# A nanobody against a dehydratase-related enzyme

The surface covered by this nanobody was largely hydrophobic: a helix with exposed backbone at its start, flanked by loops and a strand edge. It belonged to a gammaproteobacterial enzyme related to 3-hydroxymyristoyl/3-hydroxydecanoyl-(acyl carrier protein) dehydratase.

Target: MQTQLPDFISFSEGLSDKEKPLLCGRFKLAADCIYLQGHFPSTPILPGVAQMDWVIQLAGQHWSTPTSIQRIEVLKFNDMILPGATVDLLIERKRDDCITFKYSDGDKALSSGRLVFN

Starting nanobody: QVQLQESGGGLVQPGGSLRLSCAASGDTGNIFSVGWYRQAPGHQRELVAVKFINLPPYYTESVKGRFTISRDNARKMVYLQMNSLKPEDTAVYYCNAEPLDRVGGGLRPGSYWGQGTQVTVSS

Backbone model:
């Protein structure tokens, strides 16, 4: 795995309203994030590569999904994820080969997308 | 994989302008983020500007209103227009791109850097 997961304040596995597998995490992005120090220069933003790699890692750990994807659909960046933010991460398994993710800060959407596996 | 090459650095007087260029080659069709970073001697590399797809550019506070990031997908170029340059802008400037890499028949997010171009602002 290329990137170190954040320290989750809380993390649980459950079901969505449509009864699909769901991962729910909450974390605070640290100002001195080890991910940024070890593999990326100091930056006041969470790189897009980290956002997607964390989703791939968590899905793999909980659902044994592949570490590579066929494609990304509906990729959207609504706002930056900055150090000091408290962020909710939702990952839903829509199908055996498809997950969606959403990073948010309360009602504020930060990023979202759909990953399709081979 | 993506390969990046910066150019356009040089020596310029305070108040002057430079335009940095970053040529991208390789598998460039799926780049979702581009950026410029800089590193002065004795300092960590710091963000200058970043452009995610579908977002307005973000700039570090010290360059807002003076610097403009732009991207030309047809020419596979990323630019940084630097106006009203100050001695504190002196640094090596690095281009960054975040693509979806092909790895063993699939895709994975990646991050690539150029070799850097020196900008010196001095009287």
């Amino acid at each position: 795995m290329q990137t170190q997961l954040p320290d989750f304040i809380s993390f649980s596995e459950g079901l969505s309203d449509k009864e699909k597998p769901l991962l729910c995490g909450r974390f605070k992005l640290a100002a001195d994030c080890i991910y940024l120090q070890g593999h990326f220069p100091s930056t006041p933003i969470l790189p897009g590569v980290a956002q997607m790699d964390w989703v791939i890692q968590l899905a793999g750990q909980h659902w044994s999904t592949p570490t590579s994807i066929q494609r990304i659909e509906v990729l959207k960046f609504n706002d930056m994820i900055l150090p000091g933010a408290t962020v909710d991460l939702l990952i839903e398994r829509k199908r055996d080969d498809c997950i969606t993710f959403k990073y948010s800060d309360g009602d504020k959407a930060l990023s979202s997308g759909r990953l399709v596996f081979n | 994989q993506v390969q990046l090459q910066e150019s356009g650095g040089g020596l310029v007087q305070p108040g002057g302008s430079l335009r940095l260029s970053c040529a991208a080659s390789g598998d460039t069709g799926n780049i979702f983020s581009v950026g410029w970073y800089r590193q002065a001697p004795g300092h960590q590399r710091e963000l200058v500007a970043v452009k995610f797809i579908n977002l307005p550019p973000y700039y570090t506070e010290s360059v807002k209103g003076r610097f403009t990031i732009s991207r030309d997908n047809a020419r596979k170029m990323v630019y940084l227009q630097m106006n009203s340059l100050k001695p504190e802008d002196t640094a090596v400037y690095y281009c960054n791109a975040e693509p979806l890499d092909r790895v063993g028949g699939g895709l994975r997010p990646g991050s690539y850097w150029g070799q850097g171009t020196q900008v010196t602002v001095s009287s």

Numbering runs sequentially along each chain, without an antibody scheme. All structures were computed, and every verdict on binding was a prediction from a modeled interface, not a measurement. Each design was made from the best one so far, called the template, and compared with it.

## CDR2 and the loops flanking the helix

With F52A and L55E in place, the binder appeared in the model to fall far short of the starting template. Binder Phe52 had lain against target Ile45, Gly48, Phe77 and Met80, and binder Leu55 along target Phe77 through Met80. The variant could not be placed reliably. Lost hydrophobic cover was a likely cause, though neither mutation could be blamed alone.

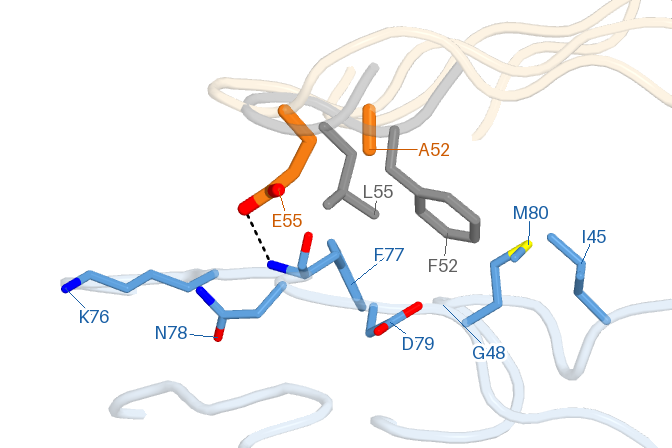
F52A and L55E near target Ile45, Phe77 and Met80, with old side chains gray, new ones orange and target residues blue. Throughout, dashed lines are the polar contacts of just the one model drawn; the discussion ignores those that don't recur across predictions.

## CDR3 across the helix

The L100I variant was predicted to bind far more weakly than the template. The leucine had touched target Ile72, and the isoleucine design had no dependable pose. Since the two side chains are the same size, branching next to the backbone may have spoiled the fit.

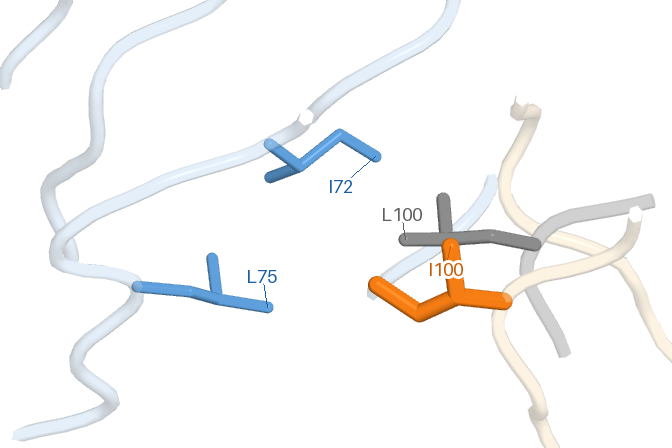
L100I beside target Ile72 and Leu75.

Predicted binding deteriorated sharply after S111G. The serine had rested on target Phe40, whereas the glycine variant's placement was uncertain. Removing the side chain probably cost that contact and may have loosened the base of CDR3.

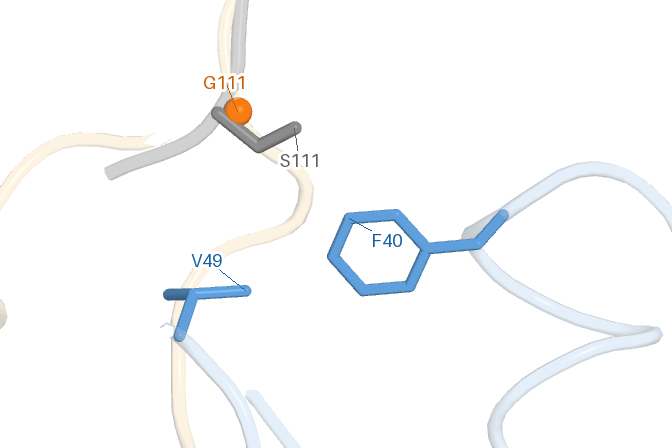
S111G overlaid on the template's pose, with target Phe40 and Val49.

With R108I, the binder was expected to underperform the template. The arginine had lain against target Thr67 and Ser68 and hydrogen-bonded to the Thr67 backbone. Isoleucine, whose side chain cannot donate such a bond, kept only the Ser68 contact.

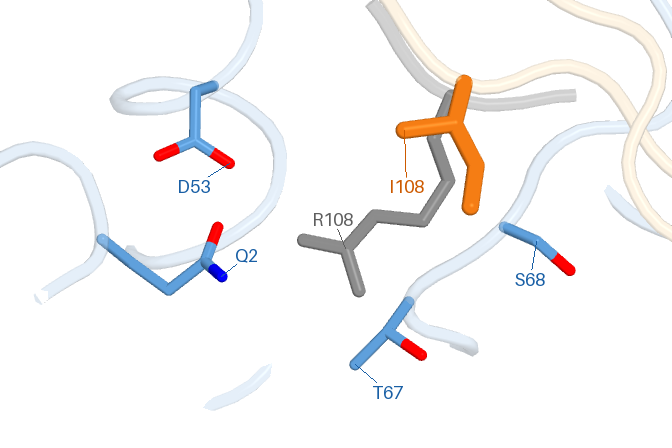
R108I near target Asp53, Thr67 and Ser68.

## The hydrophobic patch around target Phe77

Against the template, the F32H variant was computed to bind more weakly. Phe32 of the binder's CDR1 had nestled among target Gly48, Met52, Leu75 and Phe77. The histidine's contacts could not be trusted, but a smaller, more polar ring plausibly suited these greasy neighbors less well.

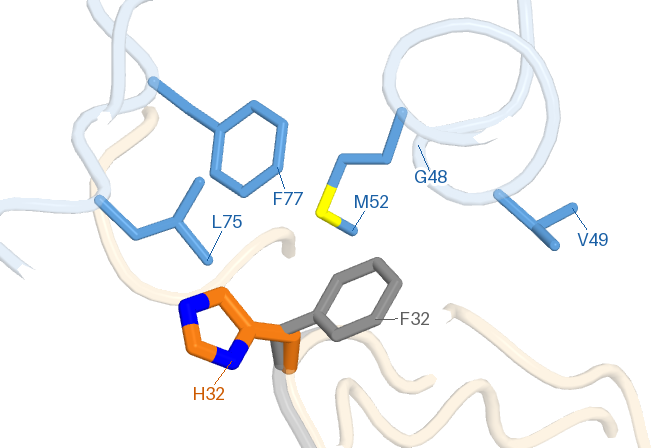
F32H overlaid on the template's pose, among target Gly48, Met52, Leu75 and Phe77.

Modeled binding fell steeply after F52D, and no convincing complex emerged. The mutation replaced the ring that had covered target Ile45, Gly48, Phe77 and Met80 with a short, charged side chain, which would probably be costly to bury there.

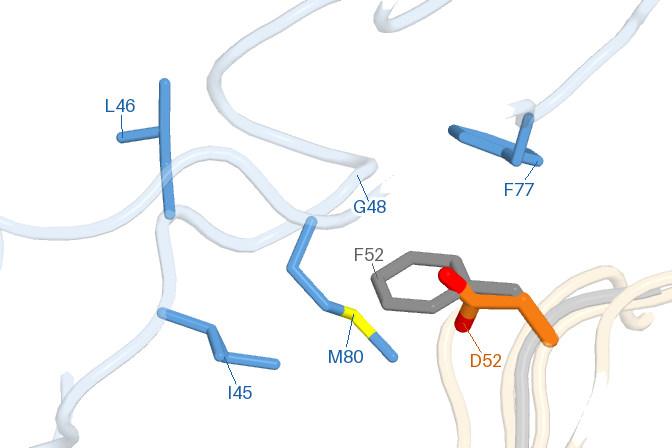
F52D overlaid on the template's pose, with target Ile45, Phe77 and Met80.

## CDR3 at the strand edge

With R108M in place, the binder was predicted to trail the template badly, and its position on the target was unresolved. Methionine has much of arginine's length but lacks the polar head that had bonded to the target's Thr67 backbone. Together with R108I, this suggested that hydrophobic contact alone was insufficient here.

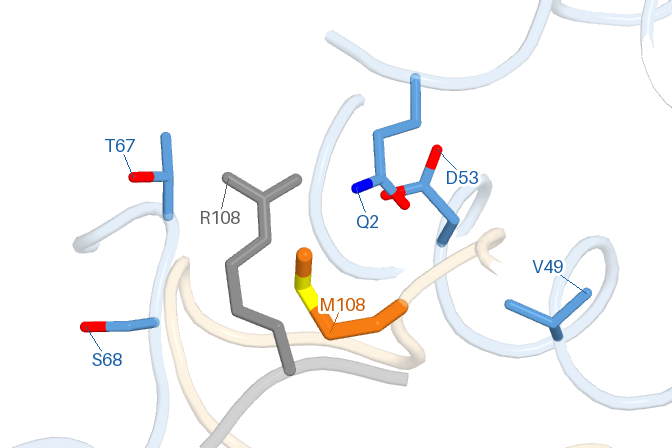
R108M overlaid on the template's pose, near target Asp53, Thr67 and Ser68.

The L107R variant came out far weaker than the template in predicted binding. The leucine had met target Ile69 through both packing and a hydrogen bond between backbones. Arginine gave no reliable pose, perhaps because its charge was poorly suited to that neighbor.

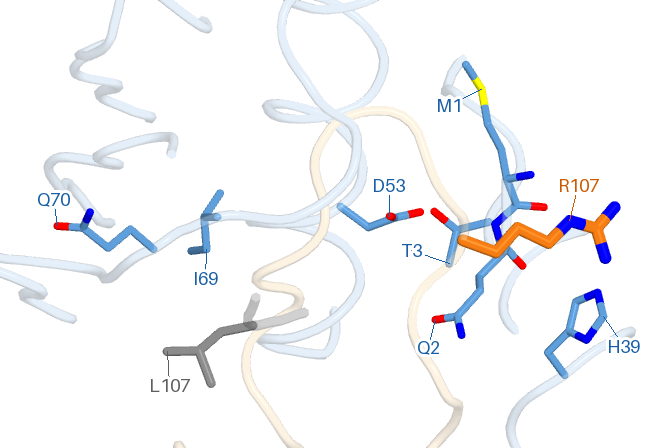
L107R overlaid on the template's pose, with target Asp53, Ile69 and Gln70.

Computed binding also deteriorated greatly after L107S, again without a trustworthy pose. Serine could in principle have kept the backbone bond to target Ile69, so both substitutions pointed to a role for the leucine side chain, in packing or in shaping the loop.

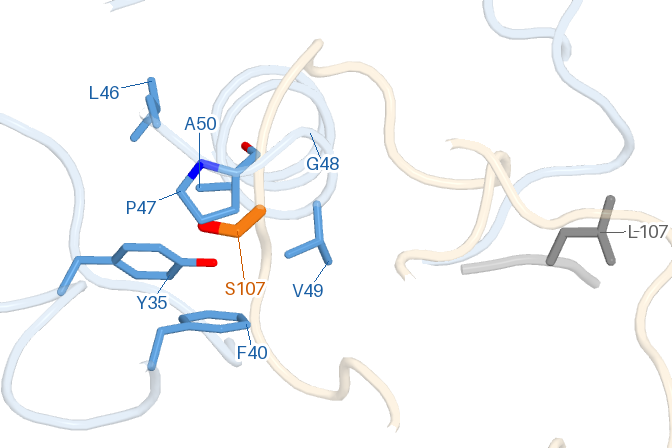
L107S overlaid on the template's pose, with target Phe40, Pro47 and Val49.

## The loops bearing target Phe40 and Phe77

With F52M and S111V in place, the binder was predicted to outbind the template, and this design replaced it. Binder Met52 kept the contacts with target Phe77 and Met80 but gave up Ile45 and Gly48. Binder Val111 retained target Phe40 and added Met1, plausibly offering a better hydrophobic partner than serine. Elsewhere, binder Leu107 stopped packing against target Ile69. This comparison alone could not divide the credit between the mutations.

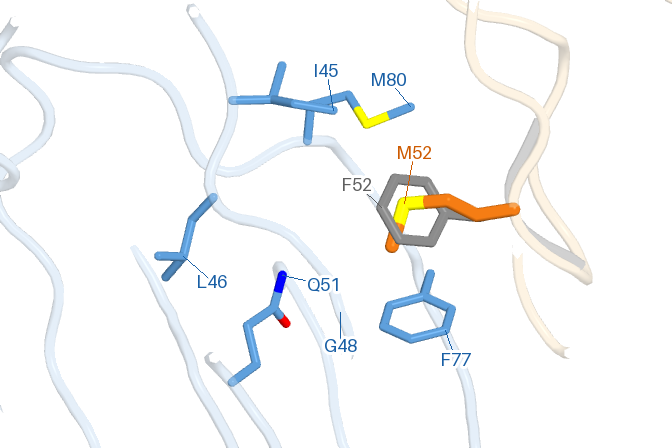
F52M among target Ile45, Gly48, Phe77 and Met80.

The N54D variant was modeled as binding more tightly than the new template and was carried forward. The asparagine had only grazed target Leu75 and Phe77; aspartate did the same and also brushed Lys76. Attraction to that lysine may have helped, although no salt bridge was seen.

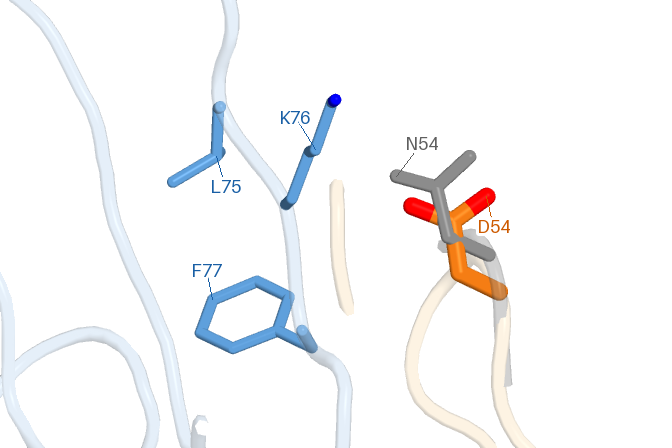
N54D beside target Leu75, Lys76 and Phe77.

## The helix and the loop preceding it

Predicted binding worsened markedly after P109F. The proline had sat on target Val49, Met52 and Ile56, and phenylalanine kept these while reaching Ile69 and Ile72. However, binder Phe32 lost target Gly48, Val49 and Phe77 as it gained Ile72. The larger ring may have displaced its neighbor, and the loop may have missed proline's rigidity.

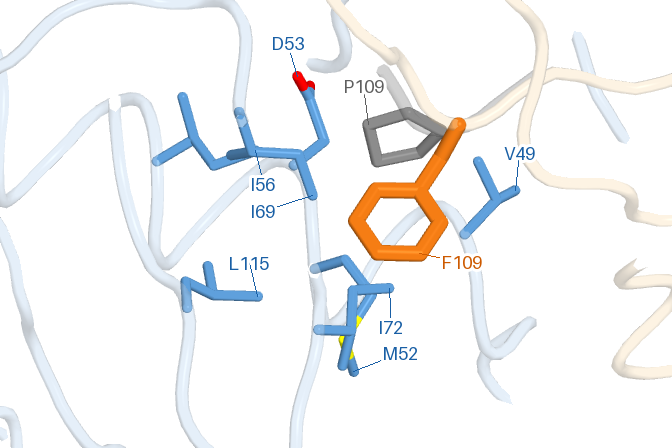
P109F among target Val49, Met52, Ile56, Ile69 and Ile72.

With V111D, the binder was expected to do far worse than the template. Valine's packing against target Met1, His39 and Phe40 gave way to a hydrogen bond with His39. Among other shifts, binder Tyr37 and Arg45 lost target Pro41. The new bond apparently did not repay the cost of putting a charge beside the target's Phe40.

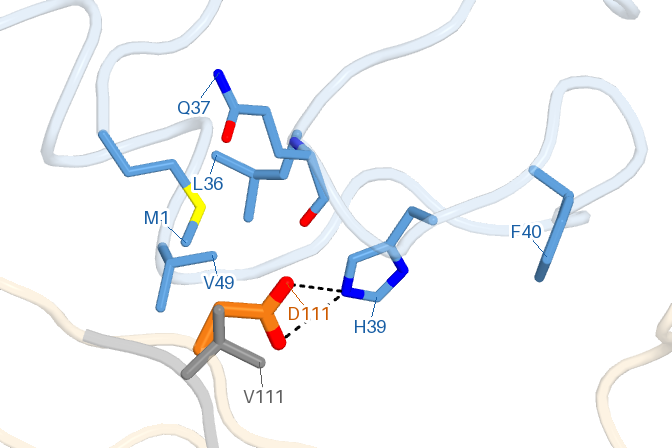
V111D near target Met1, His39 and Phe40.

The E98I variant was computed to bind much more weakly than the template. The glutamate had touched target Phe40 and Val49 and hydrogen-bonded to the backbone of Gly48 and Val49. Free amide groups at the start of a helix suit a carboxylate, so the loss of this cap probably explained the result, though the variant's own pose was uncertain.

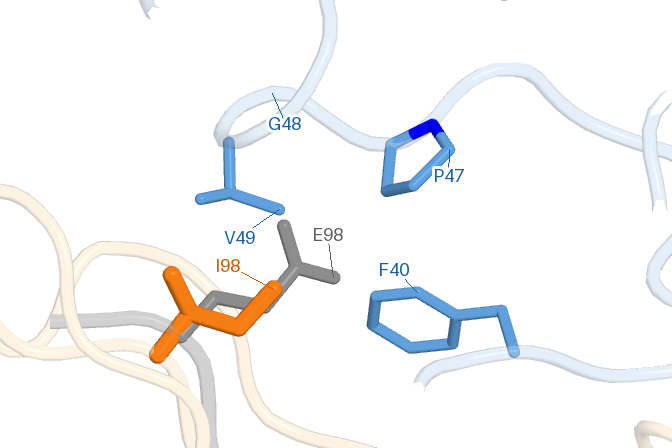
E98I beside target Phe40, Gly48 and Val49.

## CDR1 and CDR2 over target Phe77

Modeled binding deteriorated severely after F32Y and I53F. Binder Tyr32 kept target Gly48, Met52, Leu75 and Phe77 but traded packing against Val49 for a hydrogen bond to its backbone. Binder Phe53 touched target Phe77, as the isoleucine had. A buried hydroxyl or extra bulk could have been responsible, but the mutations were not tested separately.

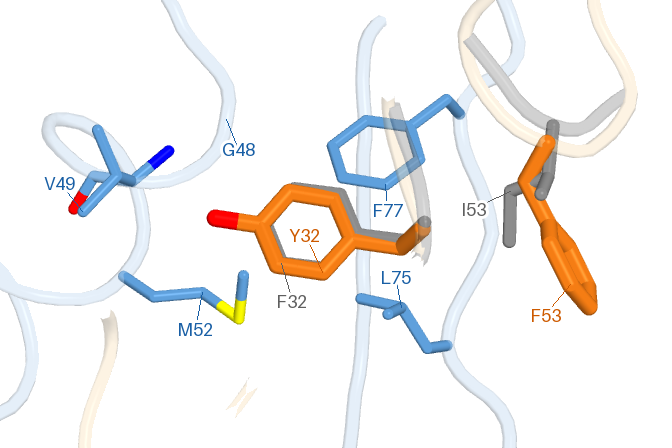
F32Y and I53F with target Val49, Met52, Leu75 and Phe77.

With the reversion M52F in place, the binder was predicted to underperform the template. The methionine had by then contacted only target Phe77, while phenylalanine also reached Ile45, Gly48 and Met80. Binder Arg108 even gained a salt bridge to target Asp53 and a bond to the Thr67 backbone. These contacts did not explain the decline, but the reversion isolated a preference for methionine in this background.

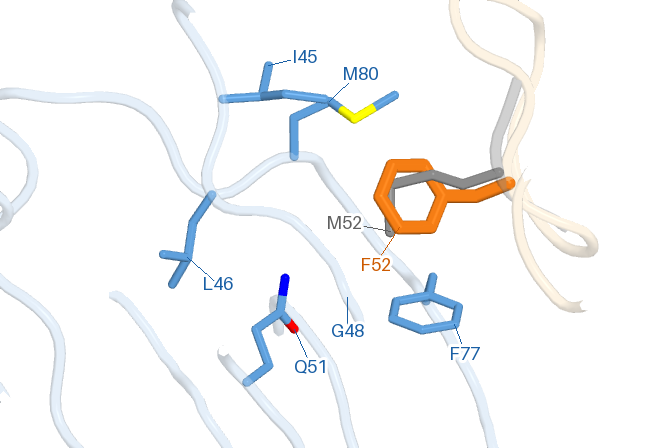
M52F among target Ile45, Gly48, Phe77 and Met80.

## CDR3 near target Val49

The G110A variant was predicted to bind more tightly than the template and took its place. Like the glycine, alanine only skimmed target Met1 and Val49, and binder Val111 lost its contact with target Met1. The contacts offered no explanation, though alanine may have stiffened the loop.

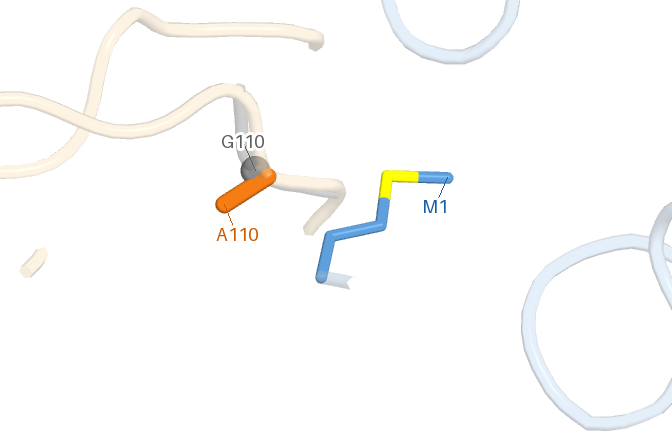
G110A beside target Met1.

Computed binding remained comparable after P99G, so the template was kept. Both residues lay at the fringe of target Val49. Contacts elsewhere were gained with target Phe40 and Pro47 and lost with His39, Ile45 and Met80, perhaps canceling out.

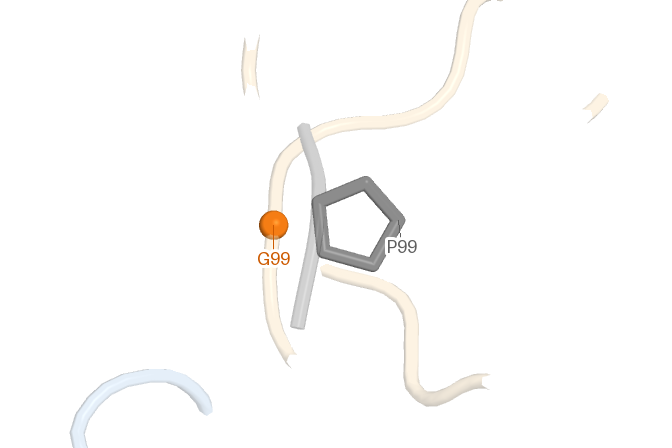
P99G, with no target residue near enough to be drawn.

## What this target wants from a binder

The best design carried F52M, N54D, G110A and S111V. It had a confidently modeled interface and was predicted to bind far better than the start.

Final nanobody: QVQLQESGGGLVQPGGSLRLSCAASGDTGNIFSVGWYRQAPGHQRELVAVKMIDLPPYYTESVKGRFTISRDNARKMVYLQMNSLKPEDTAVYYCNAEPLDRVGGGLRPAVYWGQGTQVTVSS

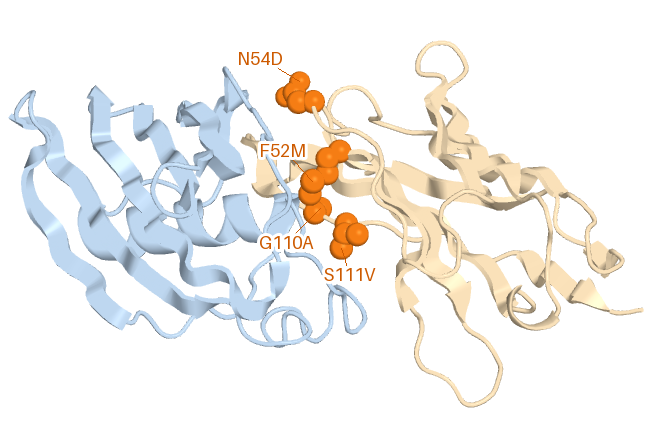
The final complex, with the target pale blue, the binder pale orange and side chains that differ from the start as orange spheres.

The predictions favored well-fitted hydrophobic side chains over the target's helix and Phe77 loop: binder Phe32, Met52, Leu100 and the compact Pro109. They also favored binder Glu98 capping the helix, Leu107 at the strand edge and a hydrogen-bonding Arg108, which ended up bonded to the backbone of target Met1. At the rim, binder Asp54 and Ala110 were preferred, while position 99 tolerated glycine. The best design placed Val111 against target His39 and Phe40 and kept Leu55 along the Phe77 loop, though neither choice was established by a direct test of S111V or L55E alone.

The predictions argued against aspartate at binder positions 52 and 111, polar replacements at 32 and 107, hydrophobic replacements at 98 and 108, isoleucine at 100, an aromatic ring at 109 and glycine at 111. Extra contacts or a new hydrogen bond were not in themselves a sign of better predicted binding.